The target was the viral A-type inclusion protein from Sphingobacteriaceae, or possibly one domain of it.

Target sequence: MKKTALLALLAGILYSCSGNSSQETGADTAQTQDEAKQLFSRVIAVHDEVMTYERMILENRAKLDSIAKLDLPSPVKDSAILLSKNLTVAENAMSDWMHKFEPDYSAKSKGEAIKYLTAEESKIKKVDTLTKNAIRASWEFYTKYKK

Starting minibinder sequence: NDFMEEIRKFAEKSKNPTLSALLELYEELAEEAKKSGGDSEQLIFKMFWLLYLILRIIEKKKQ

This is the structural model for those sequences.
Amino acid sequence: MKKTALLALLAGILYSCSGNSSQETGADTAQTQDEAKQLFSRVIAVHDEVMTYERMILENRAKLDSIAKLDLPSPVKDSAILLSKNLTVAENAMSDWMHKFEPDYSAKSKGEAIKYLTAEESKIKKVDTLTKNAIRASWEFYTKYKK
Amino acid sequence: NDFMEEIRKFAEKSKNPTLSALLELYEELAEEAKKSGGDSEQLIFKMFWLLYLILRIIEKKKQ
């Protein structure tokens, strides 16, 4: 039935042996499929996690802006303003990444795709950390002064 | 959905690995959304972003 993969197998054995002997020791997980595809899926997964925080950014920013309007000491209001700005910075970092991300890794050579996606994974992970930190700091501040 | 069927046909014809990977992810989220009764706002937003990426690739391919 299907193509004569058997014939391709015979031709590929000589090249596979030379390549595999140098790399065979590291292949043990999902590595056997497609490294660029796996990397791409990880980049998407990190992006998707960051997207789950959007509502918390909006809610926490609104809460901080409310505190900034209260009759409180200037250092307290300055902290609320700074924390609100940090939430905006995180949101802008996510929007910027989404705008610049080039999804078609198959338009690149395999080596270029892996290099690109590795860099993009690092960038979106930094956005994830920045966002989580901004949310955590704003929540801790809010709970301190909401009571 | 006729729109998604047209996208699947385009992806098969183009043999673009990225479109295939994006469609796999989209279909996985769609199945999860069915199991949750379609009530997950976050699943819907994730699916929209994947669809946006698919459409950007398709638009660029016309060049």
């Amino acid at each position: 039935m299907k193509k004569t993969a058997l014939l391709a197998l015979l031709a590929g054995i000589l090249y596979s042996c030379s390549g595999n002997s140098s790399q065979e020791t590291g292949a043990d997980t999902a590595q056997t499929q497609d490294e660029a595809k796996q990397l791409f899926s990880r980049v998407i997964a990190v992006h998707d996690e960051v997207m789950t925080y959007e509502r918390m950014i909006l809610e926490n920013r609104a809460k901080l802006d409310s505190i900034a309007k209260l009759d409180l000491p200037s250092p307290v209001k300055d902290s609320a303003i700074l924390l609100s700005k940090n939430l905006t910075v995180a949101e802008n970092a996510m929007s910027d990444w989404m705008h610049k991300f080039e999804p078609d890794y198959s338009a690149k050579s395999k080596g270029e795709a892996i290099k690109y996606l590795t860099a993009e994974e690092s960038k979106i992970k930094k956005v994830d950390t920045l966002t989580k930190n901004a949310i955590r700091a704003s929540w801790e501040f809010y709970t301190k002064y909401k009571k | 959905n006729d729109f998604m069927e047209e996208i699947r046909k385009f992806a098969e014809k183009s043999k673009n690995p990225t479109l295939s990977a994006l469609l796999e992810l989209y279909e996985e989220l769609a199945e999860e959304a069915k199991k949750s009764g379609g009530d997950s706002e976050q699943l819907i937003f994730k699916m929209f972003w994947l669809l946006y990426l698919i459409l950007r690739i398709i638009e660029k391919k016309k060049q």

Every structure and every effect described here came from a computer prediction, and none was measured.

## Candidate 1: Phe45Val

The first change, Phe45Val in the binder's third helix, decreased predicted affinity. Phe45 had only grazed the target's Met51, and valine did the same, although the binder settled into a different position. So faint a contact did little to explain the loss. The starting design remained the parent, the best design so far.

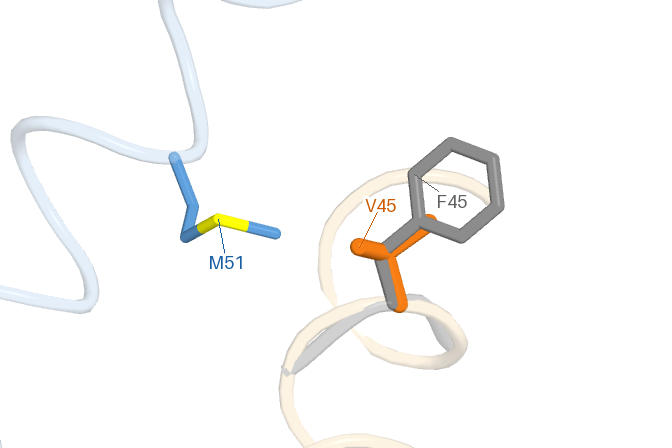
Phe45Val beside target Met51, with the old side chain in gray, the new one in orange and target residues in blue. In every panel, a dashed line is a polar contact in that particular model; the text follows the consensus of the predictions, so the two can differ.

## Candidate 2: Leu53Ile

Leu53Ile, further along that helix, was strongly disfavored by the calculation. The binder's leucine had rested against Phe101 and Pro103 in a target loop, and with isoleucine no reliable complex emerged. The two side chains are equally large and similarly hydrophobic, but isoleucine branches closer to the backbone, which suggested that shape mattered here. The parent was kept.

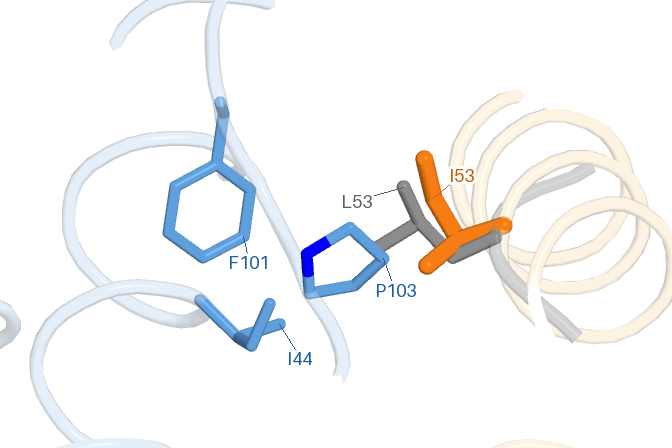
Leu53Ile overlaid on the parent's complex, near target Ile44, Phe101 and Pro103.

## Candidate 3: Trp49Phe and Leu53Trp

With Trp49Phe and Leu53Trp together, predicted affinity fell sharply. In the parent, the binder's Trp49 had lain among the target's Ile44, His47, Trp97, Met98 and Phe101, one helical turn from Leu53. The candidate could not be placed with confidence and was dropped. Tryptophan may have been too bulky for position 53, but this pair could not separate the two effects.

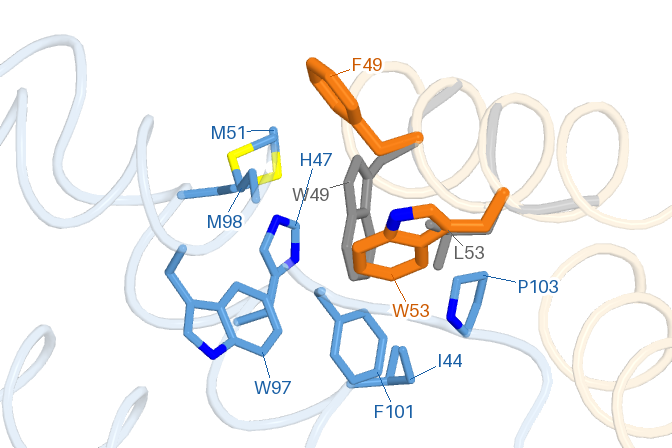
Trp49Phe and Leu53Trp on the parent's complex, with target residues including Trp97, Met98, Phe101 and Pro103.

## Candidate 4: Lys46Arg and Trp49Phe

Combining Lys46Arg with Trp49Phe increased predicted affinity. The binder's Lys46 had simply leaned against the target's Asp48, whereas arginine added a salt bridge to it. Phe49 lost touch with the target's Phe101 but kept Ile44, His47, Trp97 and Met98. As the binder repositioned, its Arg56 gained a hydrogen bond to the backbone of target Met98.

Neither change could claim the gain alone, and both were carried into the new parent. Since Phe49 was acceptable here, Leu53Trp became the likelier cause of the previous result.

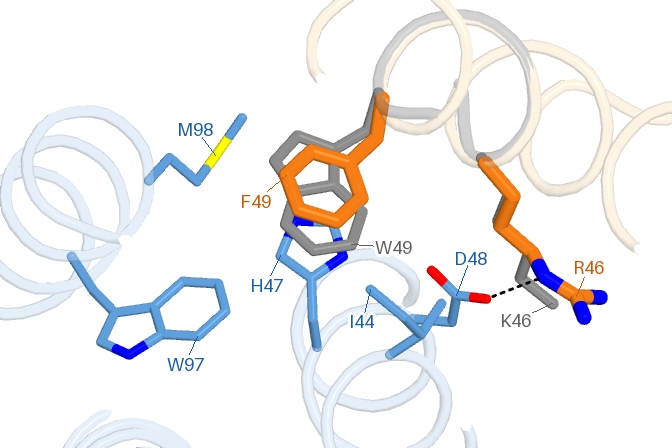
Lys46Arg and Trp49Phe among target Ile44, His47, Asp48, Trp97 and Met98.

## Candidate 5: Leu22Asp

Leu22Asp, in the binder's second helix, brought a large decrease in predicted affinity. Leucine had sat against the target's Phe40, and the aspartate version yielded no dependable binding arrangement. Pressing a charged group against a nonpolar ring costs it water and offers little in return, which plausibly accounted for the loss. Leucine stayed.

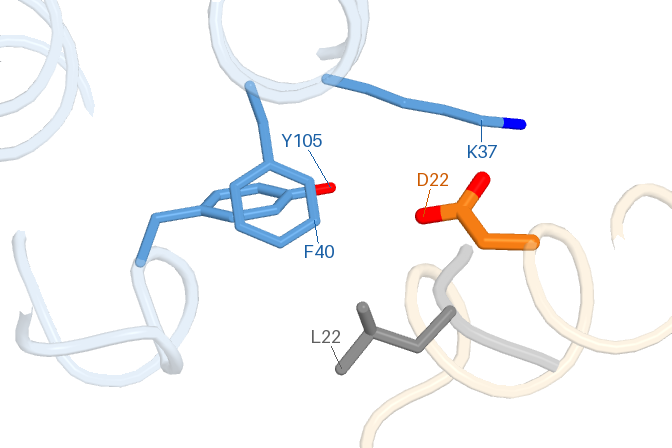
Leu22Asp overlaid on the parent's complex, near target Lys37, Phe40 and Tyr105.

## Candidate 6: Lys35Leu and Arg56Tyr

The pair Lys35Leu and Arg56Tyr was disfavored by the calculation. Binder position 35 had no lasting target contact with either residue. Arg56 had hydrogen-bonded to the backbone of target Met98 and Phe101, while tyrosine bonded to Glu102 and lay against Pro103.

The binder moved, and its Thr18 lost a hydrogen bond to target Ser106, while its Phe49 and Leu53 parted from target Trp97 and Phe101, respectively. Arginine probably suited those backbone carbonyls better, though its role was not isolated. Neither change was retained.

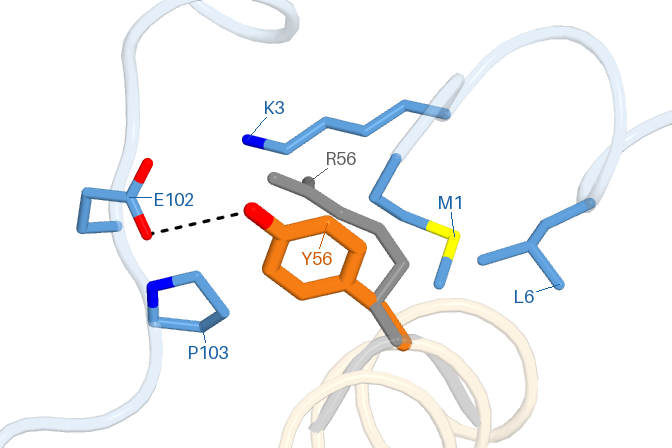
Arg56Tyr with target residues including Glu102 and Pro103.

## Candidate 7: Arg46Gln

Predicted affinity decreased greatly with Arg46Gln, in the third helix. Glutamine still touched the target's Asp48 but, being neutral, formed no salt bridge. The binder shifted, gaining some contacts around target Met98 and Glu102 while its second helix lost others with Lys37, Phe40 and Tyr105. This argued for a positive charge opposite Asp48, and the parent kept its arginine.

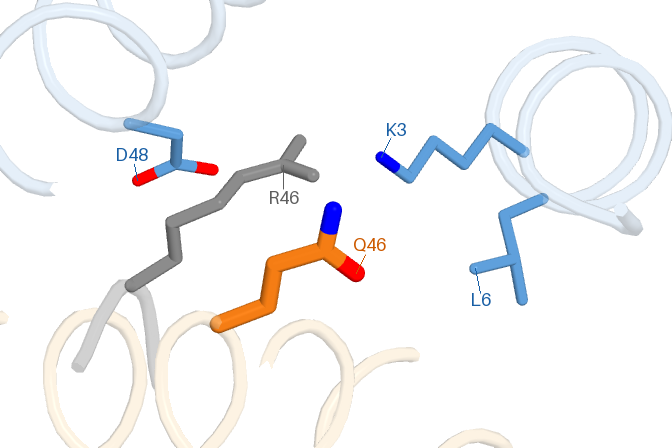
Arg46Gln with target Asp48, Lys3 and Leu6.

## Candidate 8: Leu50Val and Leu53Phe

The calculation strongly disfavored Leu50Val together with Leu53Phe. The binder's Leu50 had only brushed the target's Ile44, whereas Leu53 had been seated against Phe101 and Pro103. No credible complex was found, and the parent stood. Given the earlier results at position 53, a poorly fitting ring was the natural suspect, but the valine may have contributed.

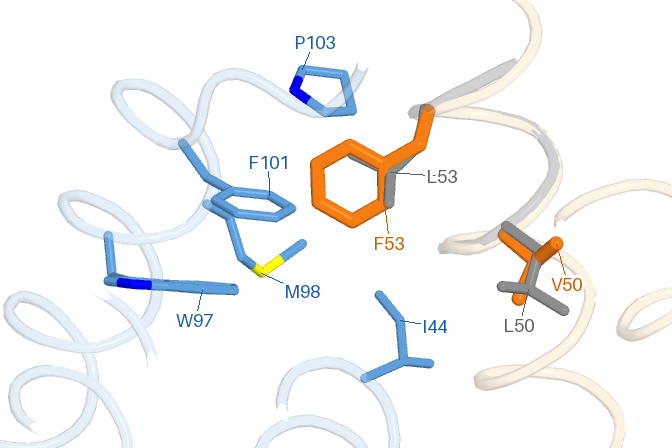
Leu50Val and Leu53Phe on the parent's complex, near target Ile44, Trp97, Met98, Phe101 and Pro103.

## Candidate 9: Thr18Val and Lys35Ala

Thr18Val and Lys35Ala, both in the second helix, left predicted affinity about the same. The binder's Thr18 had hydrogen-bonded to the target's Asp104, Tyr105 and Ser106. Valine, similar in shape but without a hydroxyl, gave up those bonds and nestled against Phe40, Tyr105 and Ser106. Position 35 remained out of contact.

In the adjusted complex, the binder's Tyr52 met target Met98 and bonded to its backbone, perhaps offsetting the loss. The parent was unchanged.

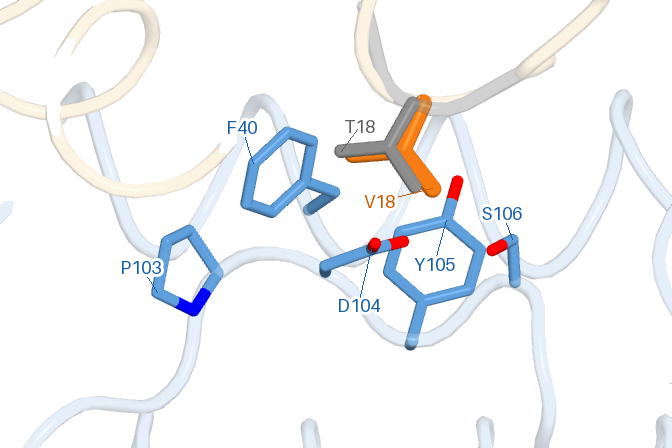
Thr18Val beside target Phe40 and the stretch from Pro103 to Ser106.

## Candidate 10: Ala21Gln

Ala21Gln, also in the second helix, was favored by the calculation. Alanine had touched only the target's Lys37. Glutamine kept that contact, reached Phe40, and hydrogen-bonded to Ser41, Tyr105 and the backbone of Lys37. Its longer side chain and polar tip apparently took up partners that a methyl group could not.

Elsewhere, the binder's Tyr52 gained a hydrogen bond to the target's Met98 backbone, and its Glu24 lost a salt bridge to target Lys37. This candidate became the parent.

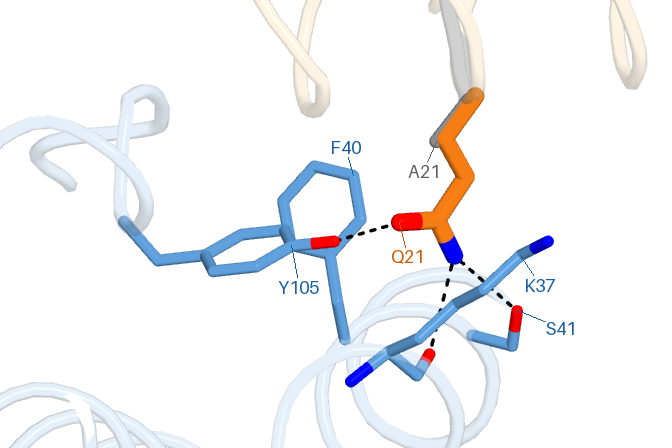
Ala21Gln among target Lys37, Phe40, Ser41 and Tyr105.

## Candidate 11: Ile54Met

Ile54Met made little difference to predicted affinity. Although it lay in the third helix next to the sensitive Leu53, neither isoleucine nor methionine made steady contact with the target. The binder moved, but exchanging hydrophobic side chains off the interface seemed harmless. The change was not adopted.

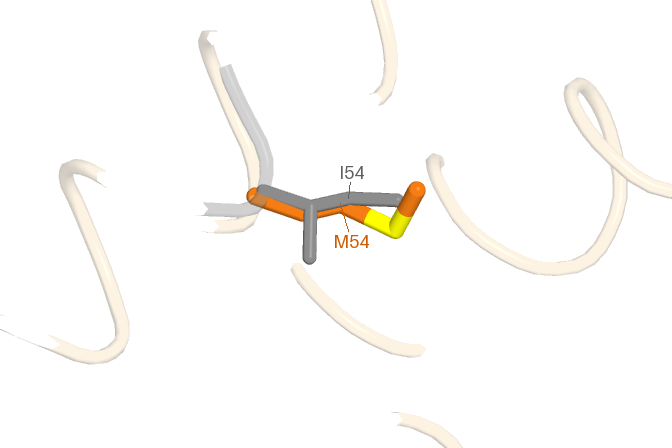
Ile54Met, with no target residue close enough to be drawn.

## Candidate 12: Asn16His and Leu25Met

With Asn16His and Leu25Met, predicted affinity held roughly level. In the loop before the binder's second helix, Asn16 had hydrogen-bonded to the target's Asp104 and Ser106, and histidine kept only Asp104. Met25 reached the target's Ile44, which Leu25 had not steadily touched in this parent, while the binder's Thr18 slipped away from target Phe40. Gains and losses may have canceled, and the parent stayed.

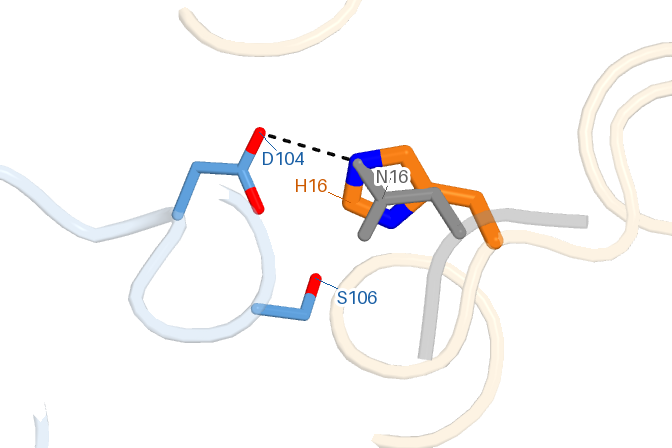
Asn16His beside target Asp104 and Ser106.

## Candidate 13: Thr18Val

Thr18Val, this time alone, was neither favored nor disfavored to any clear degree. Again valine traded the threonine's hydrogen bonds for nonpolar contact with the target's Phe40, Tyr105 and Ser106. The binder resettled, bringing its Leu50 against target Ile44 and its Arg56 and Lys60 into salt bridges with target Glu102. The hydroxyl thus appeared dispensable, possibly because other contacts compensated. Threonine remained in the parent.

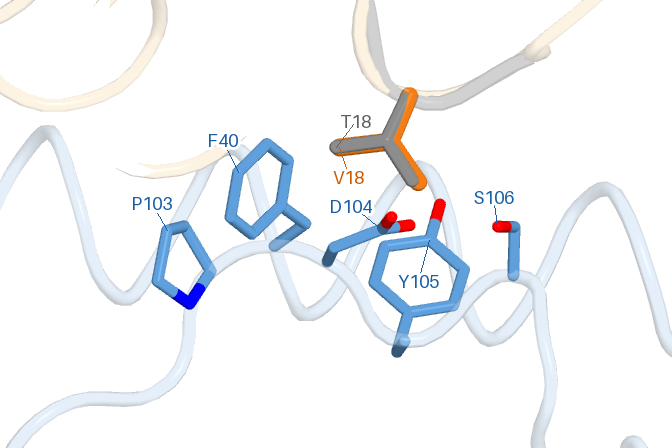
Thr18Val with target Phe40, Pro103, Asp104, Tyr105 and Ser106.

## Candidate 14: Glu31Gln and Glu41Pro

Predicted affinity was essentially unchanged by Glu31Gln and Glu41Pro. Position 31, in the binder's second helix, had no persistent target contact before or after. Proline at position 41, early in the third helix, removed a salt bridge to the target's Arg55. That ion pair evidently added little, unlike the one at position 46. The parent was retained.

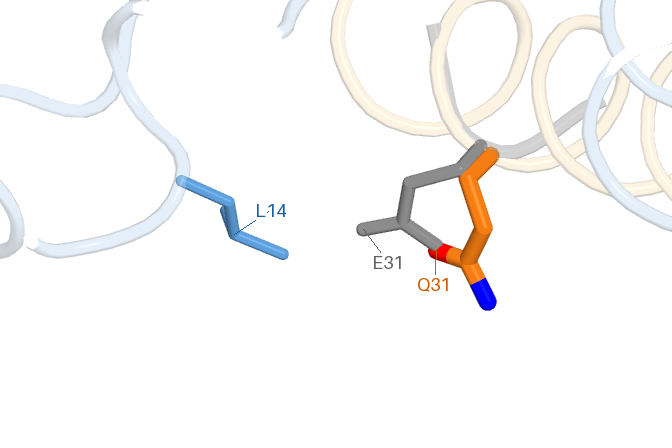
Glu31Gln with target Leu14.

## Candidate 15: Leu53Gln

Leu53Gln lowered predicted affinity by a wide margin. Glutamine stayed against the target's Pro103 and hydrogen-bonded to the Met98 backbone, but it lost Phe101. In the altered complex, the binder's Tyr52 gave up its own bond to that backbone, and its Phe45 met target Met51 and Glu54.

These new contacts did not make up the difference. Alongside the isoleucine and aromatic candidates, this implied that the site needed both leucine's nonpolar character and its shape, so leucine stayed.

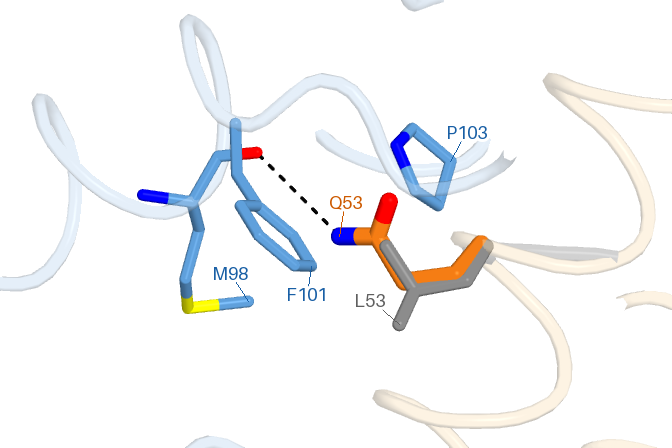
Leu53Gln beside target Met98, Phe101 and Pro103.

## Candidate 16: Lys34Ser and Phe49Gln

Together, Lys34Ser and Phe49Gln were heavily disfavored. Position 34, in the binder's second helix, made no steady target contact either way. Gln49 kept the target's His47 and Met98 and picked up Met51, but lost Ile44 and Trp97. The binder's Tyr52 also lost its hydrogen bond to target Met98. Putting a polar amide in a largely hydrophobic site was the probable cause, and the pair was discarded.

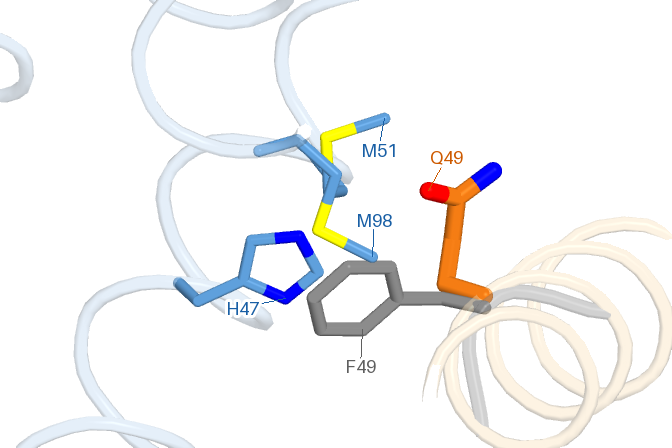
Phe49Gln with target His47, Met51 and Met98.

## Candidate 17: Lys34Glu and Phe49Met

A steep decrease in predicted affinity followed Lys34Glu with Phe49Met. Binder position 34 again stayed clear of the target. Met49 lay against the target's Met51 and Met98, abandoning Ile44, His47 and Trp97. The displaced binder gained some nonpolar contacts, but its Leu53 left target Phe101 and its Tyr52 lost the bond to target Met98.

Hydrophobicity alone seemed insufficient at position 49, where a flat aromatic ring apparently fitted best, although the change at position 34 could not be ruled out. The parent stood.

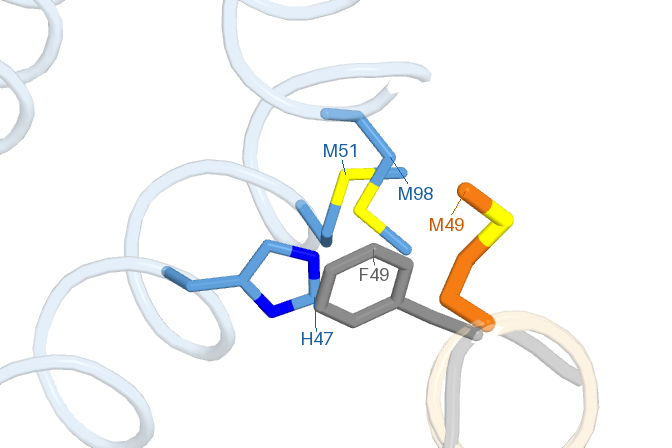
Phe49Met with target His47, Met51 and Met98.

## Candidate 18: Asn16Arg and Tyr52Leu

Asn16Arg with Tyr52Leu produced a large drop in predicted affinity. In the parent, the binder's Asn16 had hydrogen-bonded to target Asp104 and Ser106, and its Tyr52 to the backbone of target Met98. The candidate gave no trustworthy complex. Arginine may have been too long for the loop position, and leucine lacked tyrosine's hydroxyl, but the blame could not be divided. Both changes were set aside.

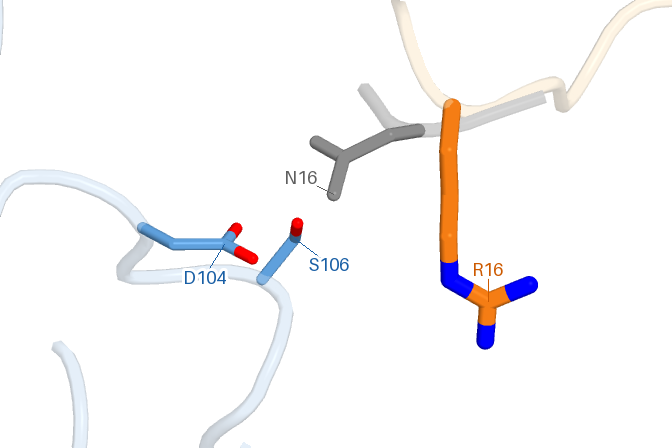
Asn16Arg overlaid on the parent's complex, beside target Asp104 and Ser106.

## The resulting design

Candidate 10 was the best overall, carrying Ala21Gln, Lys46Arg and Trp49Phe. Its interface was modelled with confidence, and its predicted affinity was far above that of the starting design.

Final sequence: NDFMEEIRKFAEKSKNPTLSQLLELYEELAEEAKKSGGDSEQLIFRMFFLLYLILRIIEKKKQ

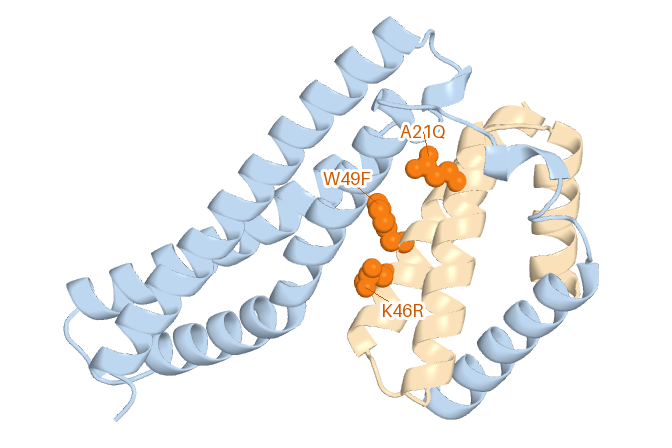
The whole final complex, with the target in pale blue, the binder in pale orange and the changed side chains as orange spheres.

## What the target wanted

The predictions favored a closely fitted hydrophobic core: an aromatic ring at binder position 49 against the target's Ile44, His47, Trp97 and Met98, leucine at 53 against Phe101 and Pro103, and leucine at 22 against Phe40.

Around that core, they favored arginine at binder position 46 opposite target Asp48, and glutamine at 21 reaching target Lys37, Ser41 and Tyr105. Less certainly, they supported keeping the binder's Tyr52 and Arg56 as hydrogen-bond donors to the target backbone around Met98, and asparagine or histidine at 16 near target Asp104. Position 18 accepted threonine or valine, and the salt bridge from position 41 seemed optional.

The calculation disfavored a negative charge at binder position 22, a neutral glutamine at 46, valine at 45, both candidates without a ring at 49, and every candidate that replaced Leu53, even with its isomer isoleucine.